# Side chain changes in a nanobody against a glyoxalase-like protein

The starting design is a 117-residue nanobody (VHH) modelled against a glyoxalase-like domain-containing protein from Hyphomicrobiales, where it covers a helix, a strand and the neighbouring loops. All structures and binding outcomes here are computed, not measured.

Target: MEGWLIAFETAPTGNPLFWAVHVVDETAAVIAAAAAAGLDADTPVLSGPNRTSSIESFGPGPGEVAFVGDIGMPG

Starting binder: QLQLVESGGGLVQAGGSLRLSCTASGSTTAMGWFRQGPGKEREFVAYITFRRGRTYYADSVKGRFTISRDNAKNTLYLQMNSLKSEDTAVYYCAAVTERRGIYRLVWGKGTRVTVSS

Structure prediction before any mutation:
């Protein structure tokens, strides 16, 4: 299933934290992830939006946003 | 179940104006507008955050469209001015909801806007 992995730029002391979004639209995914993270949608994206064909493996069902956290990848 | 109902679409001449509305049946954390033109993929139009009231626009509509909200009526608006034939599309309201820590994107059924030359 198609979806997006997104990490937002945070304070310099923060590690990149990823959100998984099970939606098709790229911009809709960024908006939903930012809302879930408590951030404005213009918060700089540190990594992504990164398309994946296996978004459900990160947790979110269709239309959902899931916090994934640190996935061992640099931002 | 969150429901989103759009209204305000119609036929308008190029250069004209329309105001779209979207009423939500429950609480949302963010709302926005997307559109799908004939033969095109759905694209982002405008978005507003509810806590800070910040607005975001696609480059193609900046300066012509204004997104706003009325929290008392739980209603999102899109004021569309200086309409062009390229703005012809079905306009969809989208909202982000949260329940028990789960965030979900929900779509309305759409309202059609036709801009004639």
């Amino acid at each position: 299933m198609e979806g997006w992995l997104i990490a937002f730029e945070t304070a310099p002391t923060g590690n990149p934290l990823f959100w998984a979004v099970h939606v098709v639209d790229e911009t809709a995914a960024v908006i939903a992830a930012a809302a879930a993270a408590g951030l404005d949608a213009d918060t700089p994206v540190l990594s992504g939006p990164n398309r994946t064909s296996s978004i459900e493996s990160f947790g979110p069902g269709p239309g959902e946003v899931a916090f994934v956290g640190d996935i061992g990848m640099p931002g | 179940q969150l429901q989103l109902v759009e209204s305000g679409g119609g036929l308008v001449q190029a250069g004209g104006s329309l105001r779209l509305s979207c009423t939500a049946s429950g609480s949302t954390t963010a709302m926005g507008w997307f559109r799908q033109g004939p033969g095109k993929e759905r694209e982002f139009v405008a978005y507003i955050t509810f806590r800070r009231g910040r607005t975001y626009y696609a480059d193609s509509v900046k300066g012509r469209f204004t997104i706003s909200r009325d929290n008392a009526k739980n209603t999102l608006y899109l004021q569309m001015n200086s309409l062009k034939s390229e703005d012809t599309a079905v306009y969809y309201c989208a909202a982000v909801t949260e329940r028990r820590g789960i965030y979900r994107l929900v779509w309305g059924k759409g309202t059609r806007v036709t801009v004639s030359s």

Numbering is sequential along each chain, not an antibody scheme. The binder's Phe34, Phe44, Tyr47, Val96, Tyr103 and Trp107 lie against the target's largely nonpolar helix face, from Thr27 to Ala36. The backbones of binder Tyr103 and Leu105 hydrogen-bond to the target strand at Val65 and Gly63. Around this core, binder arginines pair with target acids: Arg42 with Asp25, Arg52 with Asp40, Arg54 with Asp40 and Asp42, and Arg104 with Glu64.

## 1. R52E, V96I, Y103R

With R52E, V96I and Y103R, binding is expected to fall far below the starting design's. No reliable pose emerges. Glu52 puts a negative charge where arginine paired with target Asp40, Ile96 adds bulk against the helix, and Arg103 brings charge to a nonpolar patch. Any of these could be responsible.

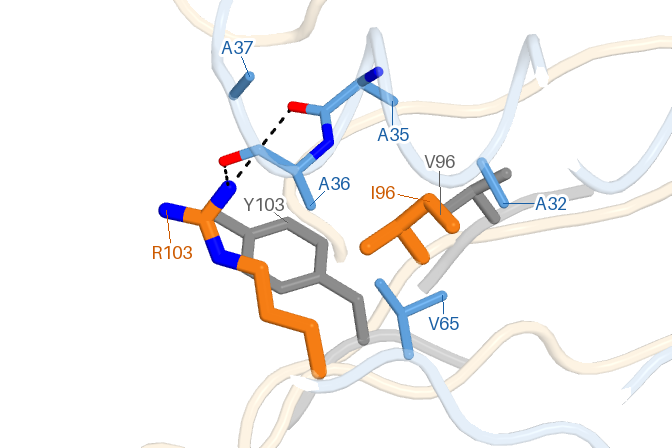
Y103R and V96I near target Ala32, Ala35, Ala36 and Val65, with old side chains gray, new ones orange and target residues blue. Dashes in these pictures mark polar contacts in a single prediction; some don't hold up in repeat predictions, and the text doesn't count them.

## 2. L105G

The L105G variant seems, in the model, to bind far less strongly than the start. Leucine touched target Val23 and bonded through its backbone to Gly63. With glycine there is no dependable pose, probably because it removes the nonpolar contact and loosens that backbone.

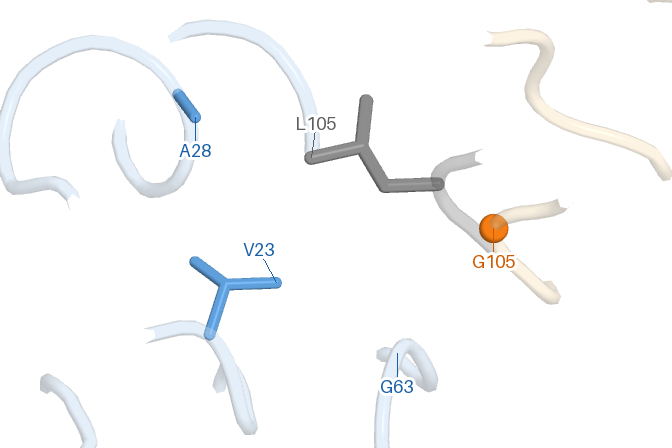
L105G beside target Val23, Ala28 and Gly63.

## 3. Y103V

When it comes to Y103V, predicted binding stays about where it was. Valine gives up target Ala35 but keeps Ala36, Val65 and the backbone hydrogen bond, so the ring looks dispensable. The start remains the best design so far.

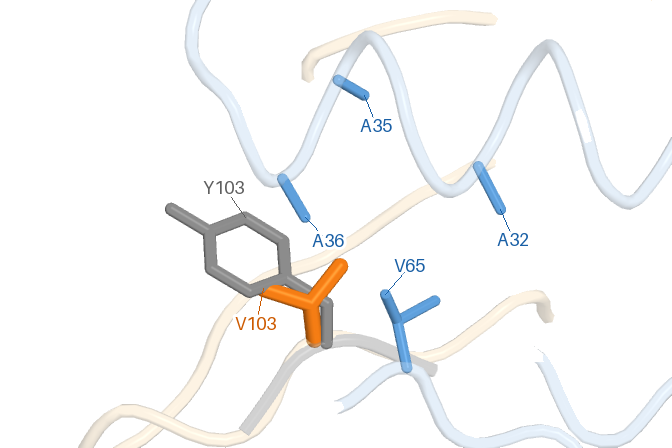
Y103V beside target Ala32, Ala35, Ala36 and Val65.

## 4. L105F

For L105F, the predicted call is much stronger binding. Phenylalanine keeps leucine's contacts with target Val23 and Gly63 and also reaches Ala28, Ile31 and Ala32, plausibly filling the nonpolar space between strand and helix. Elsewhere, binder Phe34 picks up target Thr27, while binder Tyr56 loses its hydrogen bond to Asp42. L105F is carried forward.

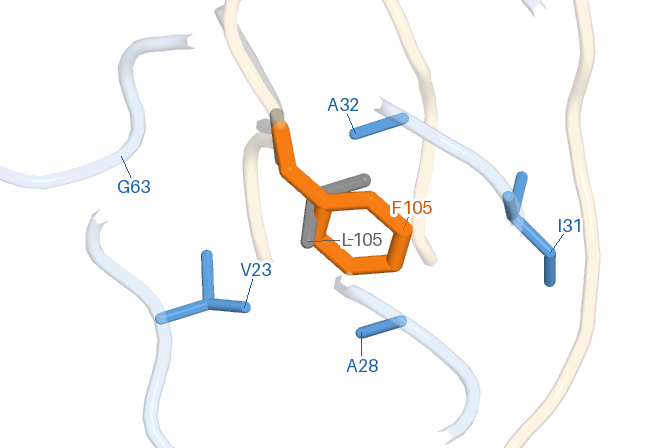
L105F among target Val23, Ala28, Ile31, Ala32 and Gly63.

## 5. V96I

V96I on the binder sends predicted binding far below the best design so far. Valine sat against target Ala32, and with isoleucine the complex cannot be placed reliably. The difference is only a methylene group, which suggests very little spare room against the helix.

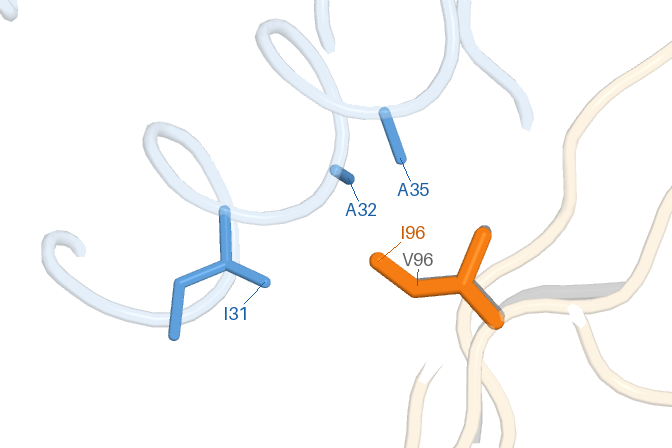
V96I facing target Ile31, Ala32 and Ala35.

## 6. Y103W, R104K, F105L

Once Y103W, R104K and F105L are made, binding is expected to stay about level with the best design so far. Trp103 keeps tyrosine's contacts, Lys104 loses the salt bridge to target Glu64, and Leu105 holds Ala28 and Ala32 but lets go of Val23 and Ile31. The contacts don't explain why these losses cost so little. None of the changes is kept.

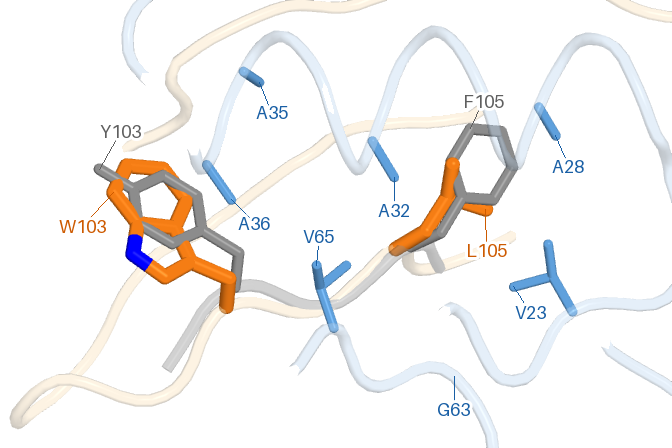
Y103W and F105L with target Val23, Ala28, Ala32, Ala35, Ala36 and Val65.

## 7. Y56T, V96A, Y103Q

The Y56T, V96A, Y103Q variant appears in the prediction to bind far more weakly, and it finds no convincing pose. Previously Tyr56 touched target Asp42, Val96 touched Ala32, and Tyr103 covered Ala35, Ala36 and Val65. Smaller or more polar replacements may leave too little close packing, though their effects can't be separated.

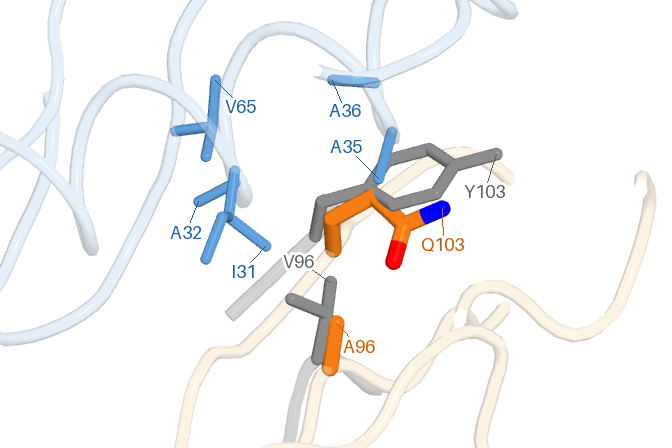
Y103Q and V96A, laid onto the earlier design's pose, near target Ala32, Ala35, Ala36 and Val65.

## 8. T49N, F50L, Y103W

As for T49N, F50L and Y103W, modelled binding gets better. Asn49 hydrogen-bonds to target Asp40, where threonine had no lasting contact. Position 50 makes no consistent contact before or after, and Trp103 meets the same residues as tyrosine. An amide donating to a carboxylate is a plausible gain, but this variant doesn't isolate it. All three changes are carried forward with L105F.

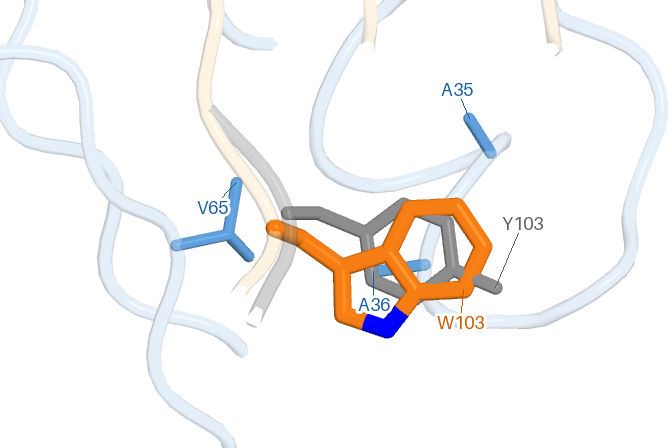
Y103W against target Ala35, Ala36 and Val65.

## 9. T29I, W103F, R104P

The predicted call on T29I, W103F and R104P is sharply reduced binding. Ile29 firms up a marginal contact with target Ala35, while Phe103 trades Ala35 for target Trp19. Pro104 only grazes the strand and loses the Glu64 salt bridge. The binder's Arg42, Asn49 and Phe105 also lose their links to Asp25, Asp40 and Ile31 respectively, suggesting that the whole interface shifts.

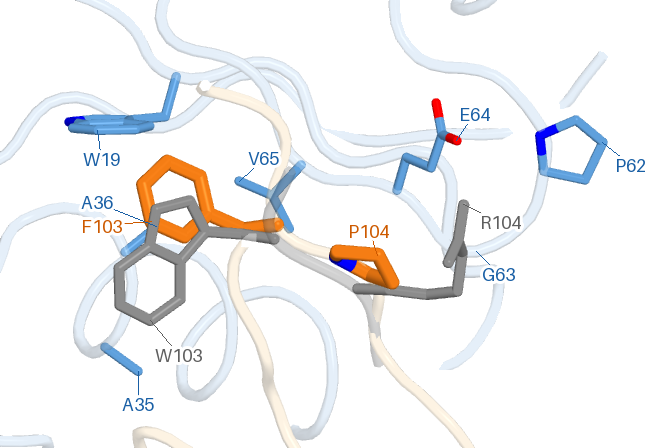
W103F and R104P near target Trp19, Ala35, Ala36 and Pro62 through Val65.

## 10. R54Y, I102N, F105E

R54Y, I102N and F105E take computed binding a long way down, leaving no trustworthy pose. Tyr54 cannot replace arginine's salt bridges to target Asp40 and Asp42, and Asn102 swaps out a side chain that leaned on Glu64. Glu105 would bury a charge in the nonpolar space phenylalanine occupied. Each is a plausible cost.

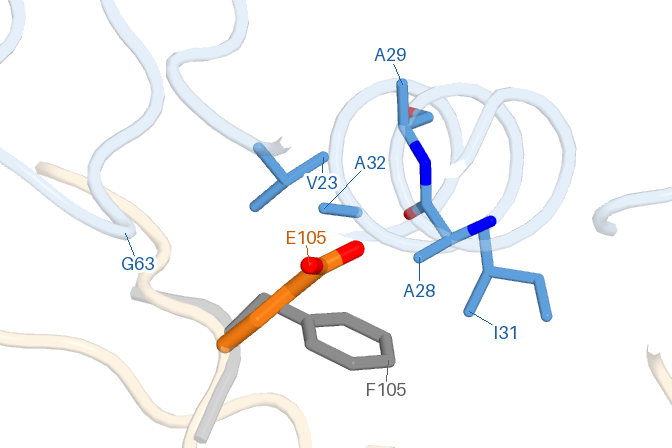
F105E, laid onto the earlier design's pose, among target Val23, Ala28, Ile31 and Ala32.

## 11. F105L

With F105L alone, binding is expected to roughly match the best design so far. Leucine loses target Val23 and Ile31 but keeps Ala28, Ala32 and the Gly63 backbone bond. In the starting design leucine did not reach those alanines, which may be why the ring mattered so much in variant 4. Its advantage seems to depend on the surrounding sequence. Phe105 stays.

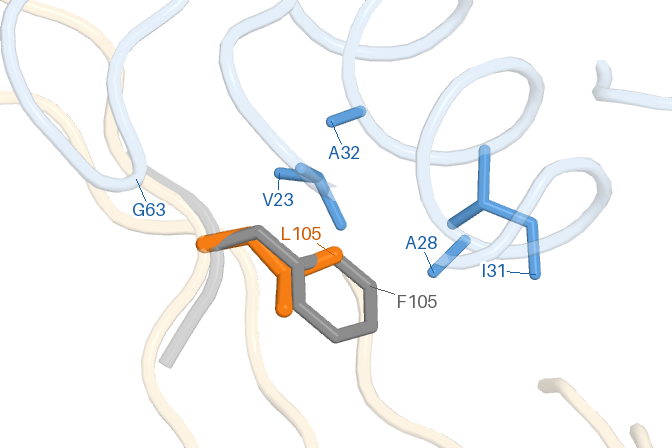
F105L among target Val23, Ala28, Ile31, Ala32 and Gly63.

## 12. Y47F, I102H, R104Q

The Y47F, I102H, R104Q variant is modelled as binding less strongly. Phe47 keeps target Ile31 but loses Ala41, His102 no longer holds Glu64, and neutral Gln104 lies along the strand without a salt bridge. Binder Tyr56 gains packing and a hydrogen bond with Ala41, while Asn49 loses Asp40 and Phe105 loses Ile31. The losses apparently outweigh the gain.

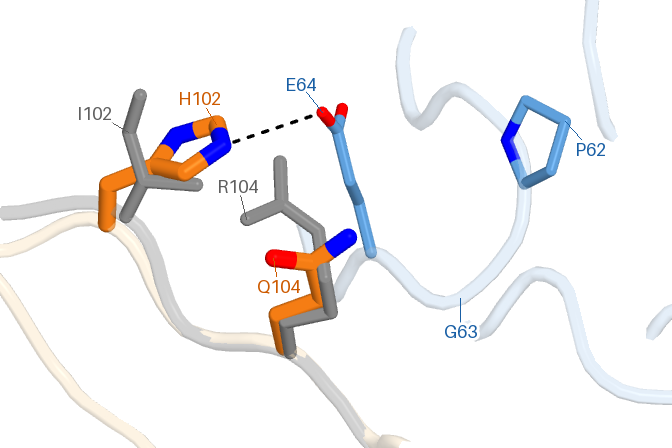
R104Q and I102H beside target Pro62, Gly63 and Glu64.

## 13. Y47F, R104G, F105R

Turning to Y47F, R104G and F105R, predicted binding gets far worse, with no clear pose. Phe47 drops the hydroxyl from a residue that touched target Ile31 and Ala41, Gly104 removes the partner of Glu64, and Arg105 brings charge to the nonpolar helix face. The target's many acids probably can't help an arginine placed there.

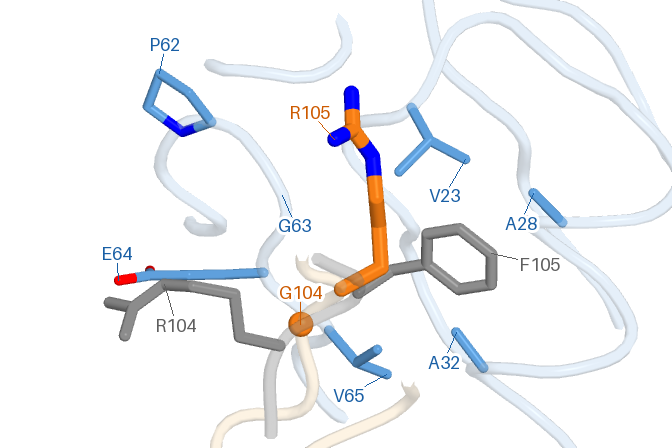
F105R and R104G, laid onto the earlier design's pose, near target Val23, Ala28, Ala32 and Glu64.

## 14. N49L, R52K, W103L

For N49L, R52K and W103L, the prediction is much weaker binding, and the binder's placement becomes uncertain. Asn49 and Arg52 both engaged target Asp40. Leucine's side chain cannot hydrogen-bond, and lysine keeps the charge with a different reach and geometry. Leu103 offers less surface than tryptophan, but valine was tolerated there earlier, so the Asp40 site is a reasonable suspect.

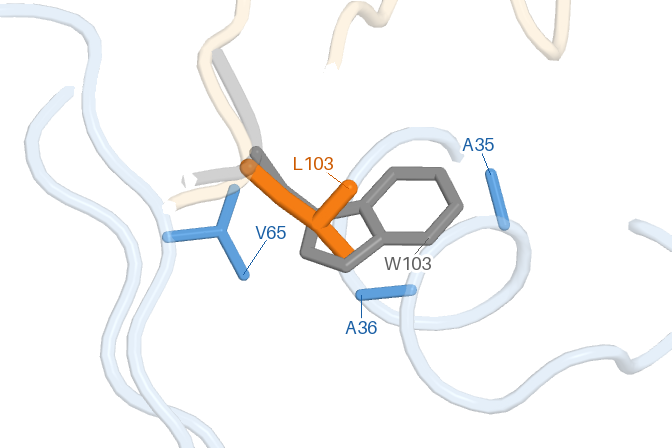
W103L against target Ala35, Ala36 and Val65.

## 15. W103F

W103F on the binder leaves predicted binding about flat. Phenylalanine keeps target Ala35, Ala36, Val65 and the backbone bond, so the larger ring seems unnecessary. This also makes W103F an unlikely sole cause of the drop in variant 9. Trp103 stays.

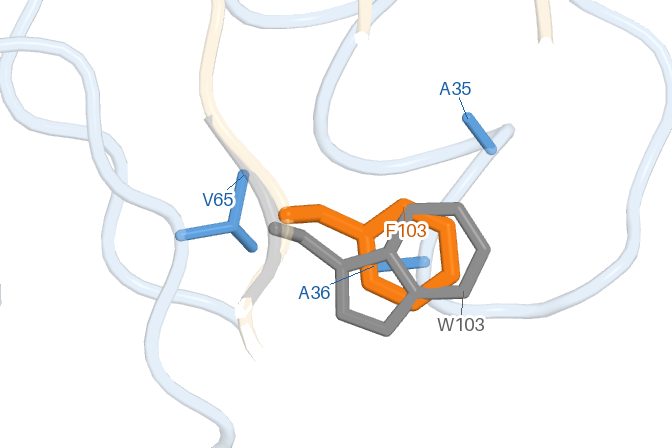
W103F against target Ala35, Ala36 and Val65.

## 16. R104P

Once R104P is introduced, binding is expected to fall steeply relative to the best design so far. Arginine lay along target Gly63 and paired with Glu64, and with proline no credible pose remains. Variant 6 lost that salt bridge and stayed level, so the likelier problem is proline distorting the backbone between binder positions 103 and 105, which both bond to the strand.

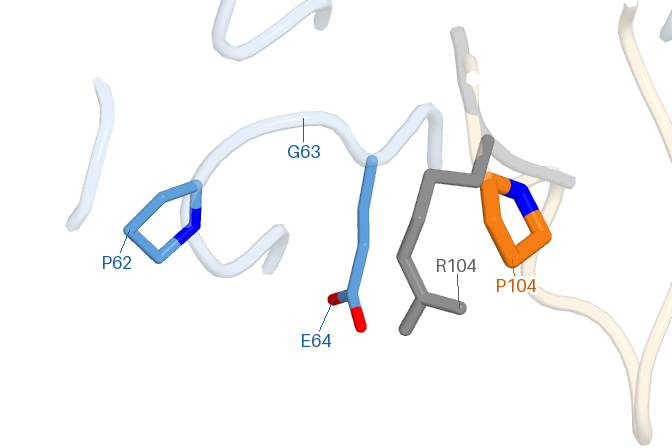
R104P beside target Pro62, Gly63, Glu64 and Val65.

## The best design and what the target wants

The best design overall carries T49N, F50L, Y103W and L105F. It is predicted to bind far better than the start, with moderate confidence in the modelled interface.

Final binder: QLQLVESGGGLVQAGGSLRLSCTASGSTTAMGWFRQGPGKEREFVAYINLRRGRTYYADSVKGRFTISRDNAKNTLYLQMNSLKSEDTAVYYCAAVTERRGIWRFVWGKGTRVTVSS

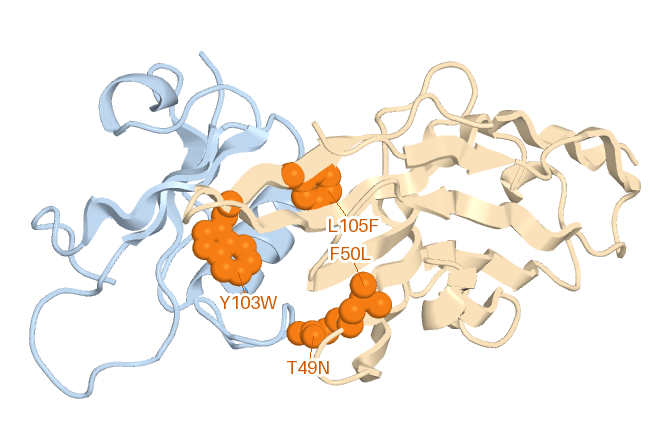
The whole final complex, with the target pale blue, the binder pale orange and side chains that differ from the start as orange spheres.

The predictions favor a binder whose residues 103 to 105 pair with the target strand while laying nonpolar side chains on the helix. Position 105 does best with phenylalanine, though leucine matches it in later backgrounds. Position 103 accepts tyrosine, tryptophan, phenylalanine or valine, while position 96 is best left as valine.

Around that core, the predictions favor keeping arginines at 42, 52, 54 and 104 opposite the target's acids, and possibly a hydrogen-bond donor at 49, although no single change isolates these polar contacts. They argue against glycine at 105, proline at 104 and extra bulk at 96. Charge at 103 or 105 also looks unfavorable, on the weaker evidence of combined changes.